# Side-chain replacements in a minibinder against an NlpC/P60 protein

The target is an NlpC/P60 domain-containing protein.

Target sequence: MSWNKQVAISYLRTHALGRSHSECARFTRLAILAGGVDIGSPNSHYAKDYGANLIRAGFSEVPPGSMLLPGDVAVIQPYPGGNGIGHMTMYDGMTWISDFVQSGMYPGPGYRRLHPSFKIYRMN

Starting binder: MDELLKEVKELYGNRVKIIAILMKELMRLRKKGNITEKEFKPVMANLSELYELPEDDDEDFMELANDIVHAIIQIRKKHGVKDEHHQ

Modelled complex:
Amino acid sequence: MSWNKQVAISYLRTHALGRSHSECARFTRLAILAGGVDIGSPNSHYAKDYGANLIRAGFSEVPPGSMLLPGDVAVIQPYPGGNGIGHMTMYDGMTWISDFVQSGMYPGPGYRRLHPSFKIYRMN
Amino acid sequence: MDELLKEVKELYGNRVKIIAILMKELMRLRKKGNITEKEFKPVMANLSELYELPEDDDEDFMELANDIVHAIIQIRKKHGVKDEHHQ
């Protein structure tokens, strides 16, 4: 195992776009790949379904309420009345980054209002 | 590209027209019986929130508007509704 969370974070910092392009799962997966771990993708290709891929690749769920660490990955379930895809994003030690630099873990107003469930995943 | 999604994207920044188009389509689905109450309520709640967003945050507005469009498209597909032009 040769997980390098700093390389994964650097990937996101250098590739993040100026705004969401609905590519959160692809960008986060590619960041993790740059860090040395191939998580693949679920059959659905939906962000909401990536938890199993992370676990299979060696990430573990972080207990609710734990302190966040750089390299932590959030998988967020979709909110009612939205697009049904969910969201995936990585913590860099200060903020959350996916296909864009986010203002918080929840990437948009529907998520911020409705607080759908999420899990945090960590390797090491 | 779905015509509703294209129309909403072309109206970037025009909150009044975007809200009107989304409301019209949602009400059309309800009138035609092409949306269940369980589907309708969450989408209507999100549309109401869209109206309440701060006027100086077009990024948040468009993000929520796009999510509503995709919800409507998915509901139309579930009920076998064809993509029709909007007036």

However plausible they seem, all structures and binding effects described here were computed, not measured.

## Trial 1: p.Pro42Glu + p.Asp60Gln

Computed binding went down sharply, so the starting design remained the baseline, the best design so far. In binder helix 4, Asp60 had formed a salt bridge with target Arg112, whereas neutral Gln60 offered a hydrogen bond. Both rested on target Pro109. In helix 3, Glu42 kept proline's contact with target Pro80. Losing the charge pair may have hurt, but the two replacements could not be judged separately.

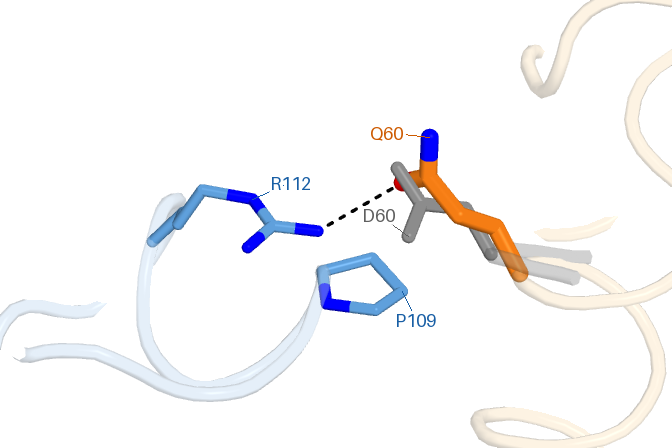
The p.Asp60Gln replacement beside target Pro109 and Arg112, with the old side chain gray, the new one orange and target residues blue. Dashes in these pictures mark polar contacts in a single prediction; a bond that most other predictions lack is treated as absent in the text.

## Trial 2: p.Glu63Gly + p.Ala71Gly

This pair ranked worse and was dropped. Binder Glu63 had only brushed target Ser20, Gly108 and Pro109, and Gly63 made no lasting contact. Binder Ala71 had sat against target Gly82, which Gly71 merely grazed. Glycine favors flexibility, so placing two in helix 4 may also have loosened it.

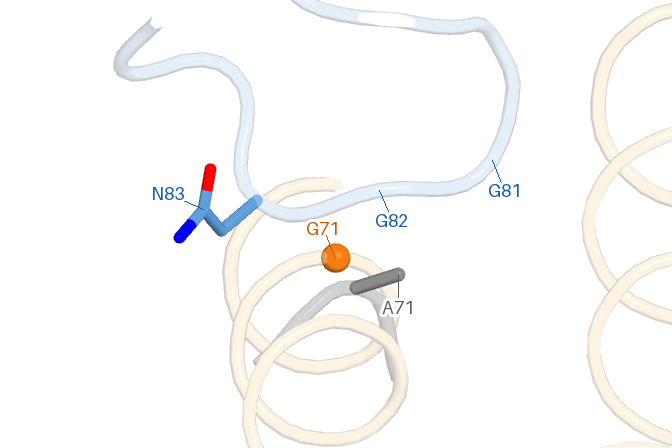
The p.Ala71Gly replacement near target Gly81, Gly82 and Asn83.

## Trial 3: p.Glu49Trp + p.Gln74Thr

The predicted effect was negative, and the baseline stood. In binder helix 3, Trp49 spread over target Pro109, Gly110 and Arg113 in place of glutamate's salt bridge to Arg113. In helix 4, the shorter Thr74 lost glutamine's hydrogen bond to the backbone of target Asn83. Binder Asn46 also let go of Arg113, and binder Glu59 of target Arg19. The broad aromatic contact apparently did not offset these scattered losses.

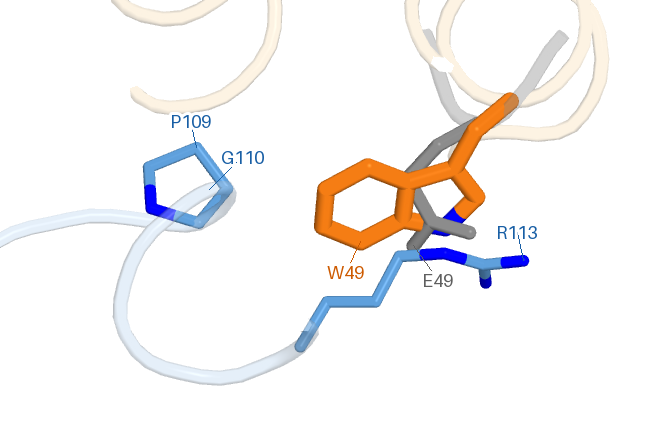
The p.Glu49Trp replacement with target Pro109, Gly110 and Arg113.

## Trial 4: p.Asp60Trp + p.Ile68Thr

The variant ranked far worse and was discarded. No reliable binding arrangement emerged, so its contacts could not be read. Tryptophan cannot reproduce binder Asp60's charge pairing with target Arg112. Binder Ile68 had only skimmed target Gly81, though a polar threonine there might have disturbed the binder's own packing.

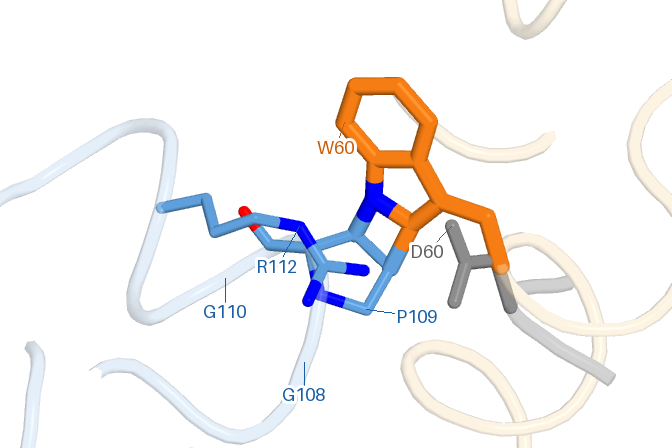
The p.Asp60Trp replacement near target Gly108, Pro109, Gly110 and Arg112.

## Trial 5: p.Glu59Asp + p.Gln74Asn

Computed binding went up, making this the new baseline. Each replacement shortened a helix 4 side chain by one carbon while preserving its chemistry. Binder Asp59 still lay against target Arg19, and Asn74 still hydrogen-bonded to the backbone of target Asn83. These unchanged contacts did not explain the gain, although shorter side chains may give up less freedom on binding.

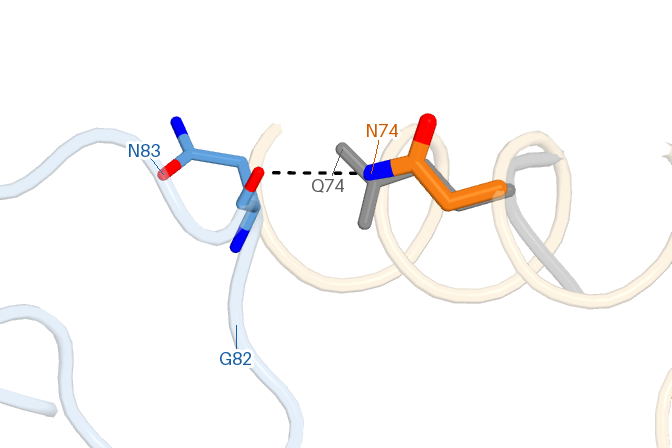
The p.Gln74Asn replacement beside target Gly82 and Asn83.

## Trial 6: p.Pro42Ile + p.Ala71Gln

The predicted effect was strongly negative, and neither replacement was kept. The binder could not be placed on the target with confidence. Its Pro42 and Ala71 had fitted against Pro80 and Gly82 of the same target loop. Because glycine has no side chain, a partner meets its backbone directly, and glutamine may have been too long for that close approach.

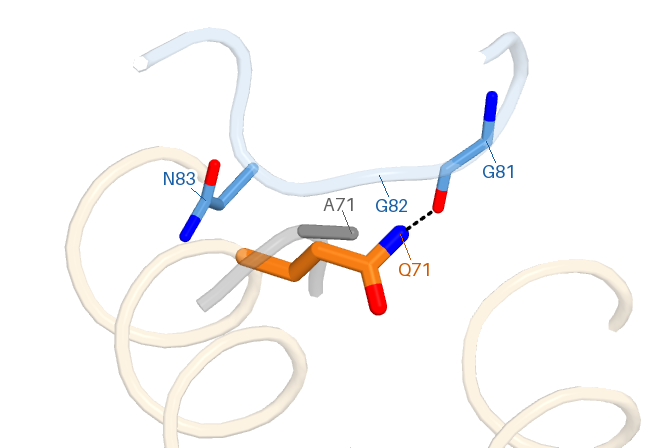
The p.Ala71Gln replacement near target Gly81, Gly82 and Asn83.

## Trial 7: p.Lys24Arg + p.Glu49Leu

Against the baseline, this design ranked worse and was set aside. Binder position 24, in helix 2, made no sustained target contact with either side chain. Leu49 still leaned on target Arg113 but lacked glutamate's salt bridge and its contact with target Pro109. A hydrophobic group may be a poor neighbor for that charged arginine.

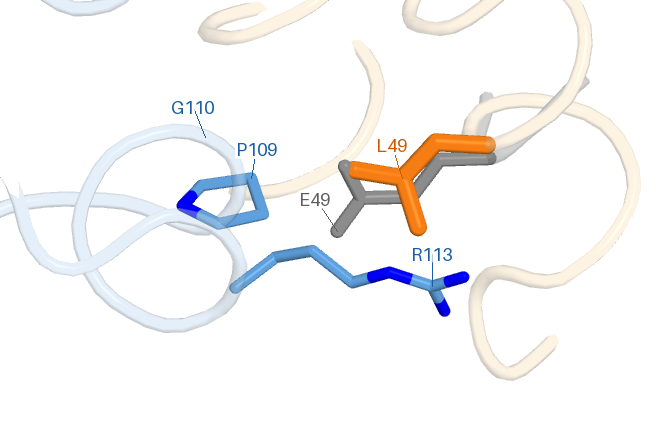
The p.Glu49Leu replacement with target Pro109, Gly110 and Arg113.

## Trial 8: p.Pro42Ile + p.Val43Ser

A steep fall in computed binding left the baseline in place. Binder Ile42 preserved the contact with target Pro80, but the small, polar Ser43 lost valine's hold on target Gly81. Binder Ala71 also came away from target Gly82, suggesting a looser fit along this loop. Ile42 had now appeared in two poorly ranked pairs, so serine could not take all the blame.

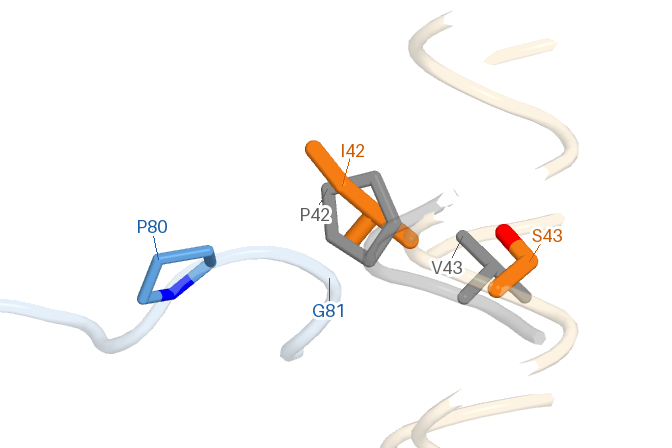
The p.Pro42Ile + p.Val43Ser replacements beside target Pro80 and Gly81.

## Trial 9: p.Asp60Ser + p.Ala71Arg

These replacements ranked far worse and were abandoned, with no dependable model of the complex. Serine removed the binder charge that had paired with target Arg112, while arginine put a long side chain where alanine had met target Gly82. Either could have been enough to unsettle the interface.

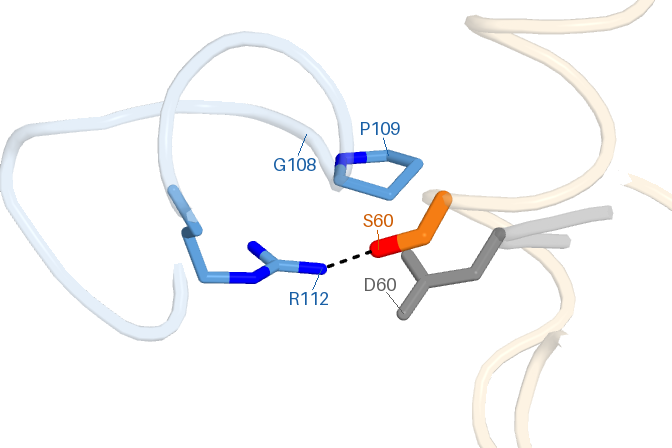
The p.Asp60Ser replacement near target Gly108, Pro109 and Arg112.

## Trial 10: p.Leu53Met + p.Asp67Ile

Computed binding dropped heavily, and the baseline was retained. The binder's placement was again uncertain. Its loop residue Leu53 had rested on target Pro109, while Asp67 in helix 4 had packed against target Tyr79 and hydrogen-bonded to both Tyr79 and Asn83. Methionine keeps leucine's hydrophobic character, but isoleucine's side chain cannot form hydrogen bonds, making it the likelier cause.

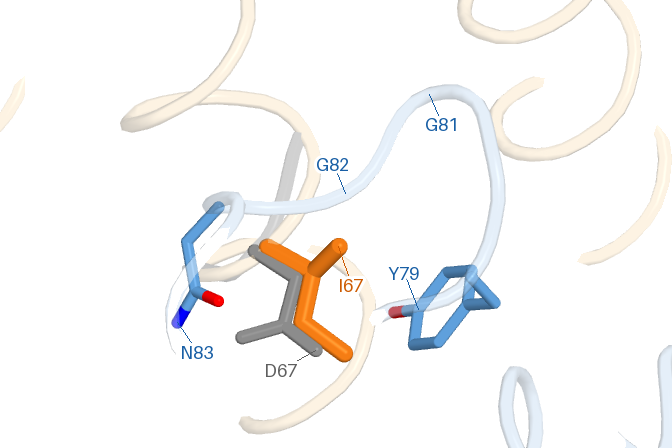
The p.Asp67Ile variant laid onto the earlier design's pose, with target Tyr79, Gly81, Gly82 and Asn83.

## Trial 11: p.Asp59Gly + p.Leu64Ser

The predicted effect was large and negative, so the pair was not carried forward. Binder Gly59 gave up aspartate's contact with target Arg19, and Ser64 hardly reached target Pro109, which leucine had covered. A proline ring suits a nonpolar partner, so that lost packing probably mattered. Both new residues also favor helices less than their predecessors.

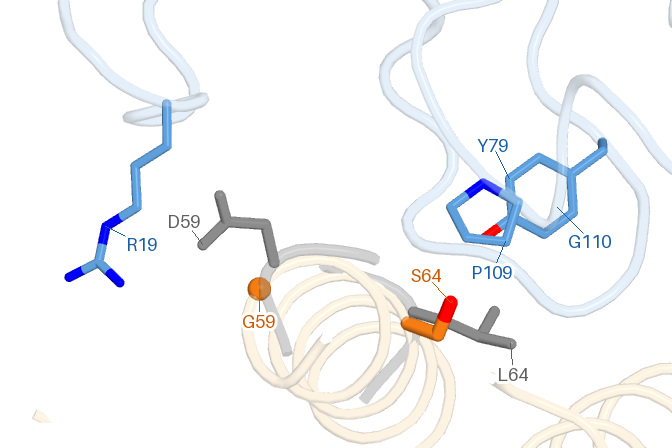
The p.Asp59Gly + p.Leu64Ser replacements with target Arg19, Tyr79, Pro109 and Gly110.

## Trial 12: p.Val43Ile + p.Glu49Asp

This conservative pair ranked worse, leaving the baseline unchanged. Binder Ile43 still touched target Gly81, and Asp49 kept the salt bridge to target Arg113. However, Asp49 no longer reached target Pro109, and binder Asn46 lost its hydrogen bond to Arg113. The shorter acid may have held the arginine less favorably, or isoleucine may have crowded the glycine loop.

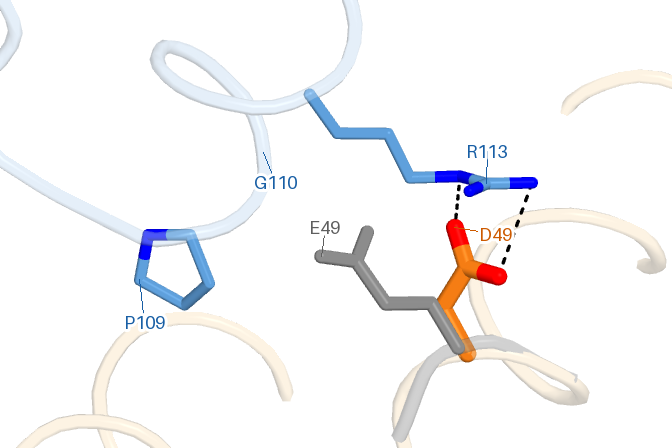
The p.Glu49Asp replacement with target Pro109, Gly110 and Arg113.

## Trial 13: p.Glu49Phe + p.Glu63Lys

Computed binding went down, and the variant was rejected. The binder was modelled in a different pose, with Phe49 against target Leu68, Met105, Phe118 and Ile120, and Lys63 against target Gly65. The aromatic ring may have favored this hydrophobic patch, while swapping two acids for a neutral and a positive residue may have made the arginine-rich original site less attractive.

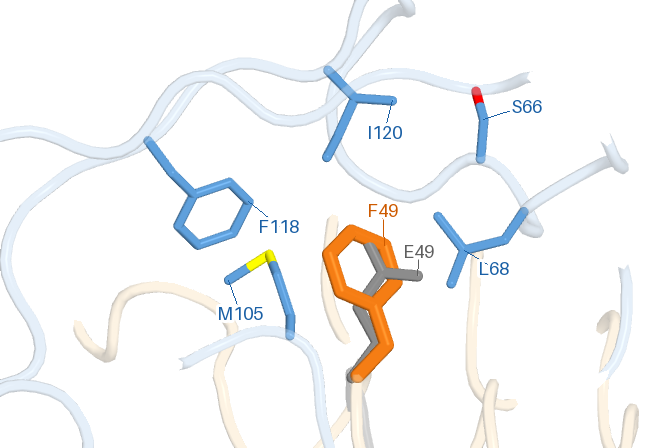
The p.Glu49Phe replacement, with the old binder laid onto the new pose, near target Ser66, Leu68, Met105, Phe118 and Ile120.

## Trial 14: p.Asp2Ser + p.Glu63Gln

The predicted effect was positive, and this design became the baseline. Binder Glu63 had only grazed target Pro107, Gly108 and Pro109. Gln63 settled against target Ser20 and hydrogen-bonded to the backbone of Pro107 and Gly108. Unlike a carboxylate, an amide can donate hydrogen bonds to backbone carbonyls, a plausible source of the gain. Binder position 2 made no steady target contact before or after, though an indirect contribution remained possible.

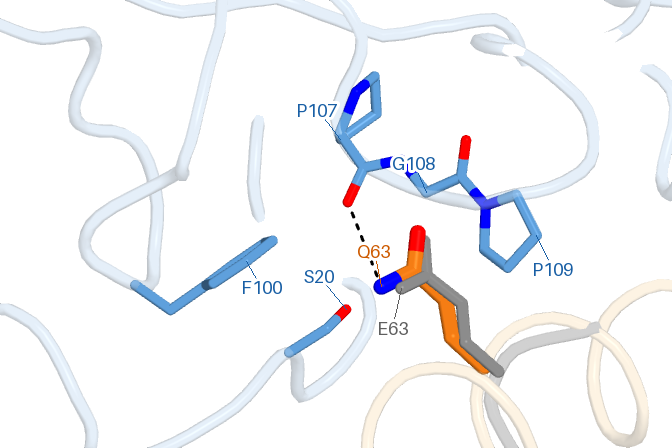
The p.Glu63Gln replacement among target Ser20, Phe100, Pro107, Gly108 and Pro109.

## Trial 15: p.Glu3Leu + p.Tyr12Glu

The pair ranked better and was adopted as the baseline. In a binder loop, Tyr12 had made only glancing contact with target Arg19, whereas Glu12 formed a salt bridge with it. Position 3, in helix 1, stayed clear of the target. The new charge pair was the likelier explanation, although it was not tested alone.

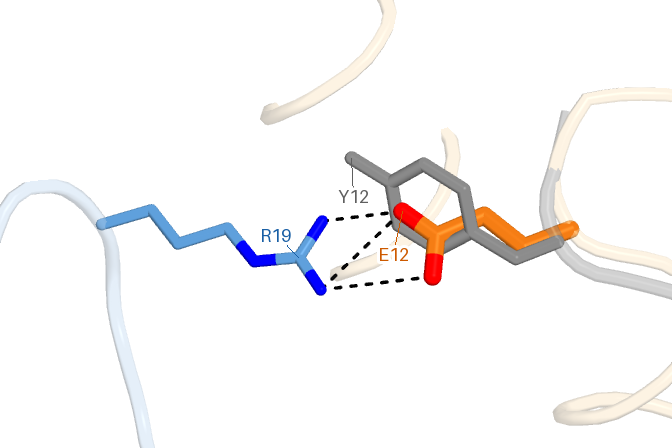
The p.Tyr12Glu replacement beside target Arg19.

## Trial 16: p.Glu7Arg + p.Glu49Gly

Computed binding stayed about level, so the baseline was kept. Binder position 7, in helix 1, engaged the target with neither side chain. Gly49 lost the contacts with target Pro109 and Arg113, salt bridge included, while binder Asp59 gained a salt bridge to target Arg19. That gain may have compensated. Alternatively, Glu49's bridge was dispensable, and earlier losses reflected ill-fitting side chains or the accompanying replacements.

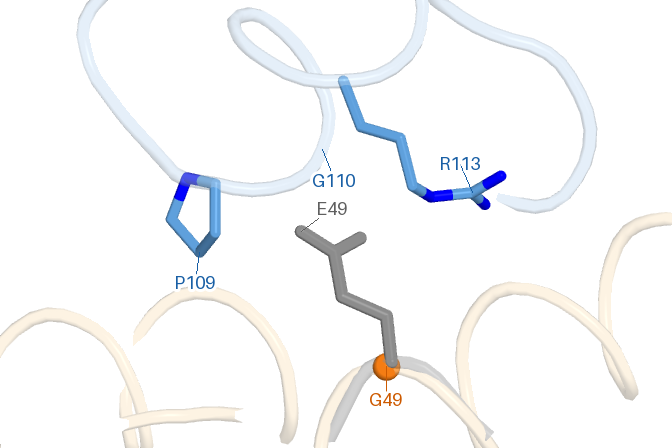
The p.Glu49Gly replacement with target Pro109, Gly110 and Arg113.

## Trial 17: p.Asp59Ser + p.Ala71Met

This variant ranked far worse and was not kept. Binder Ser59 only brushed target Arg19 and Phe100. Met71 reached both target Gly82 and Asn83, but binder Pro42 and Val43 lost their contacts with target Pro80 and Gly81, and binder Asn46 lost its backbone hydrogen bond to Pro80. Methionine may have wedged the loop away from helix 3. New contacts from binder Lys9 to target His21, and binder Glu12 to Arg19, apparently did not make up the difference.

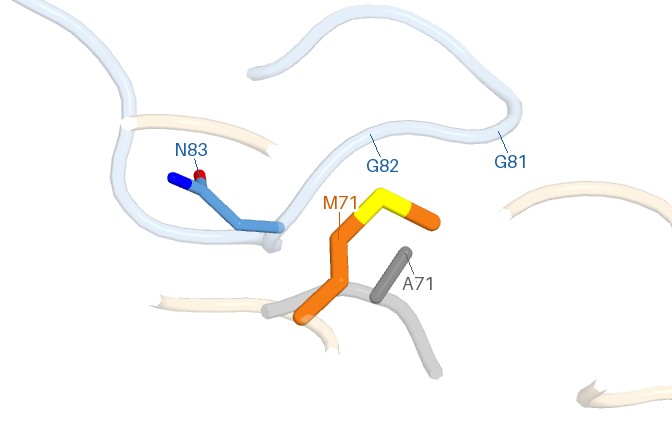
The p.Ala71Met replacement near target Gly81, Gly82 and Asn83.

## The final design and what the target favors

The best design came from trial 15 and carried p.Asp2Ser + p.Glu3Leu + p.Tyr12Glu + p.Glu59Asp + p.Glu63Gln + p.Gln74Asn. It ranked far better than the start, with a confidently predicted interface.

Final binder: MSLLLKEVKELEGNRVKIIAILMKELMRLRKKGNITEKEFKPVMANLSELYELPEDDDDDFMQLANDIVHAIINIRKKHGVKDEHHQ

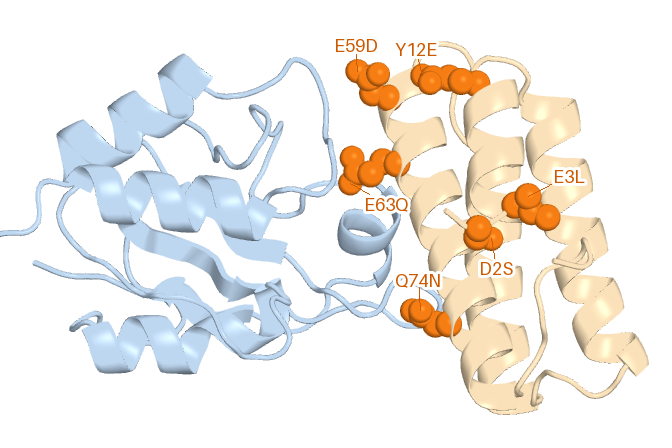
The whole final complex, with the target pale blue, the binder pale orange and side chains that differ from the start as orange spheres.

Since replacements came in pairs, preferences at single positions are inferences. Along the target loop from Tyr79 to Asn83, the predictions favored a close fit from binder Pro42, Val43 and Ala71, with hydrogen bonds from Asn46, Asp67 and Asn74. Binder His70 added packing against Asn83. Every variant that enlarged position 71 ranked far worse, and the one with glycine also fell behind.

Around target Pro109, the predictions favored nonpolar binder Leu53 and Leu64, with a neutral amide at position 63 to hydrogen-bond to the backbone of target Pro107. Acids suited the target's arginines: binder Glu12 and Asp59 near Arg19, Asp60 at Arg112, and Glu49 at Arg113. Every variant lacking Asp60 ranked far worse, whereas Glu49 could give way to glycine in one pairing without a clear cost.

The predictions argued against adding bulk beside the target's glycine loop, putting large hydrophobic side chains at binder position 49, shrinking positions 43 or 64 to serine, and removing the acids at 59, 60 or 67.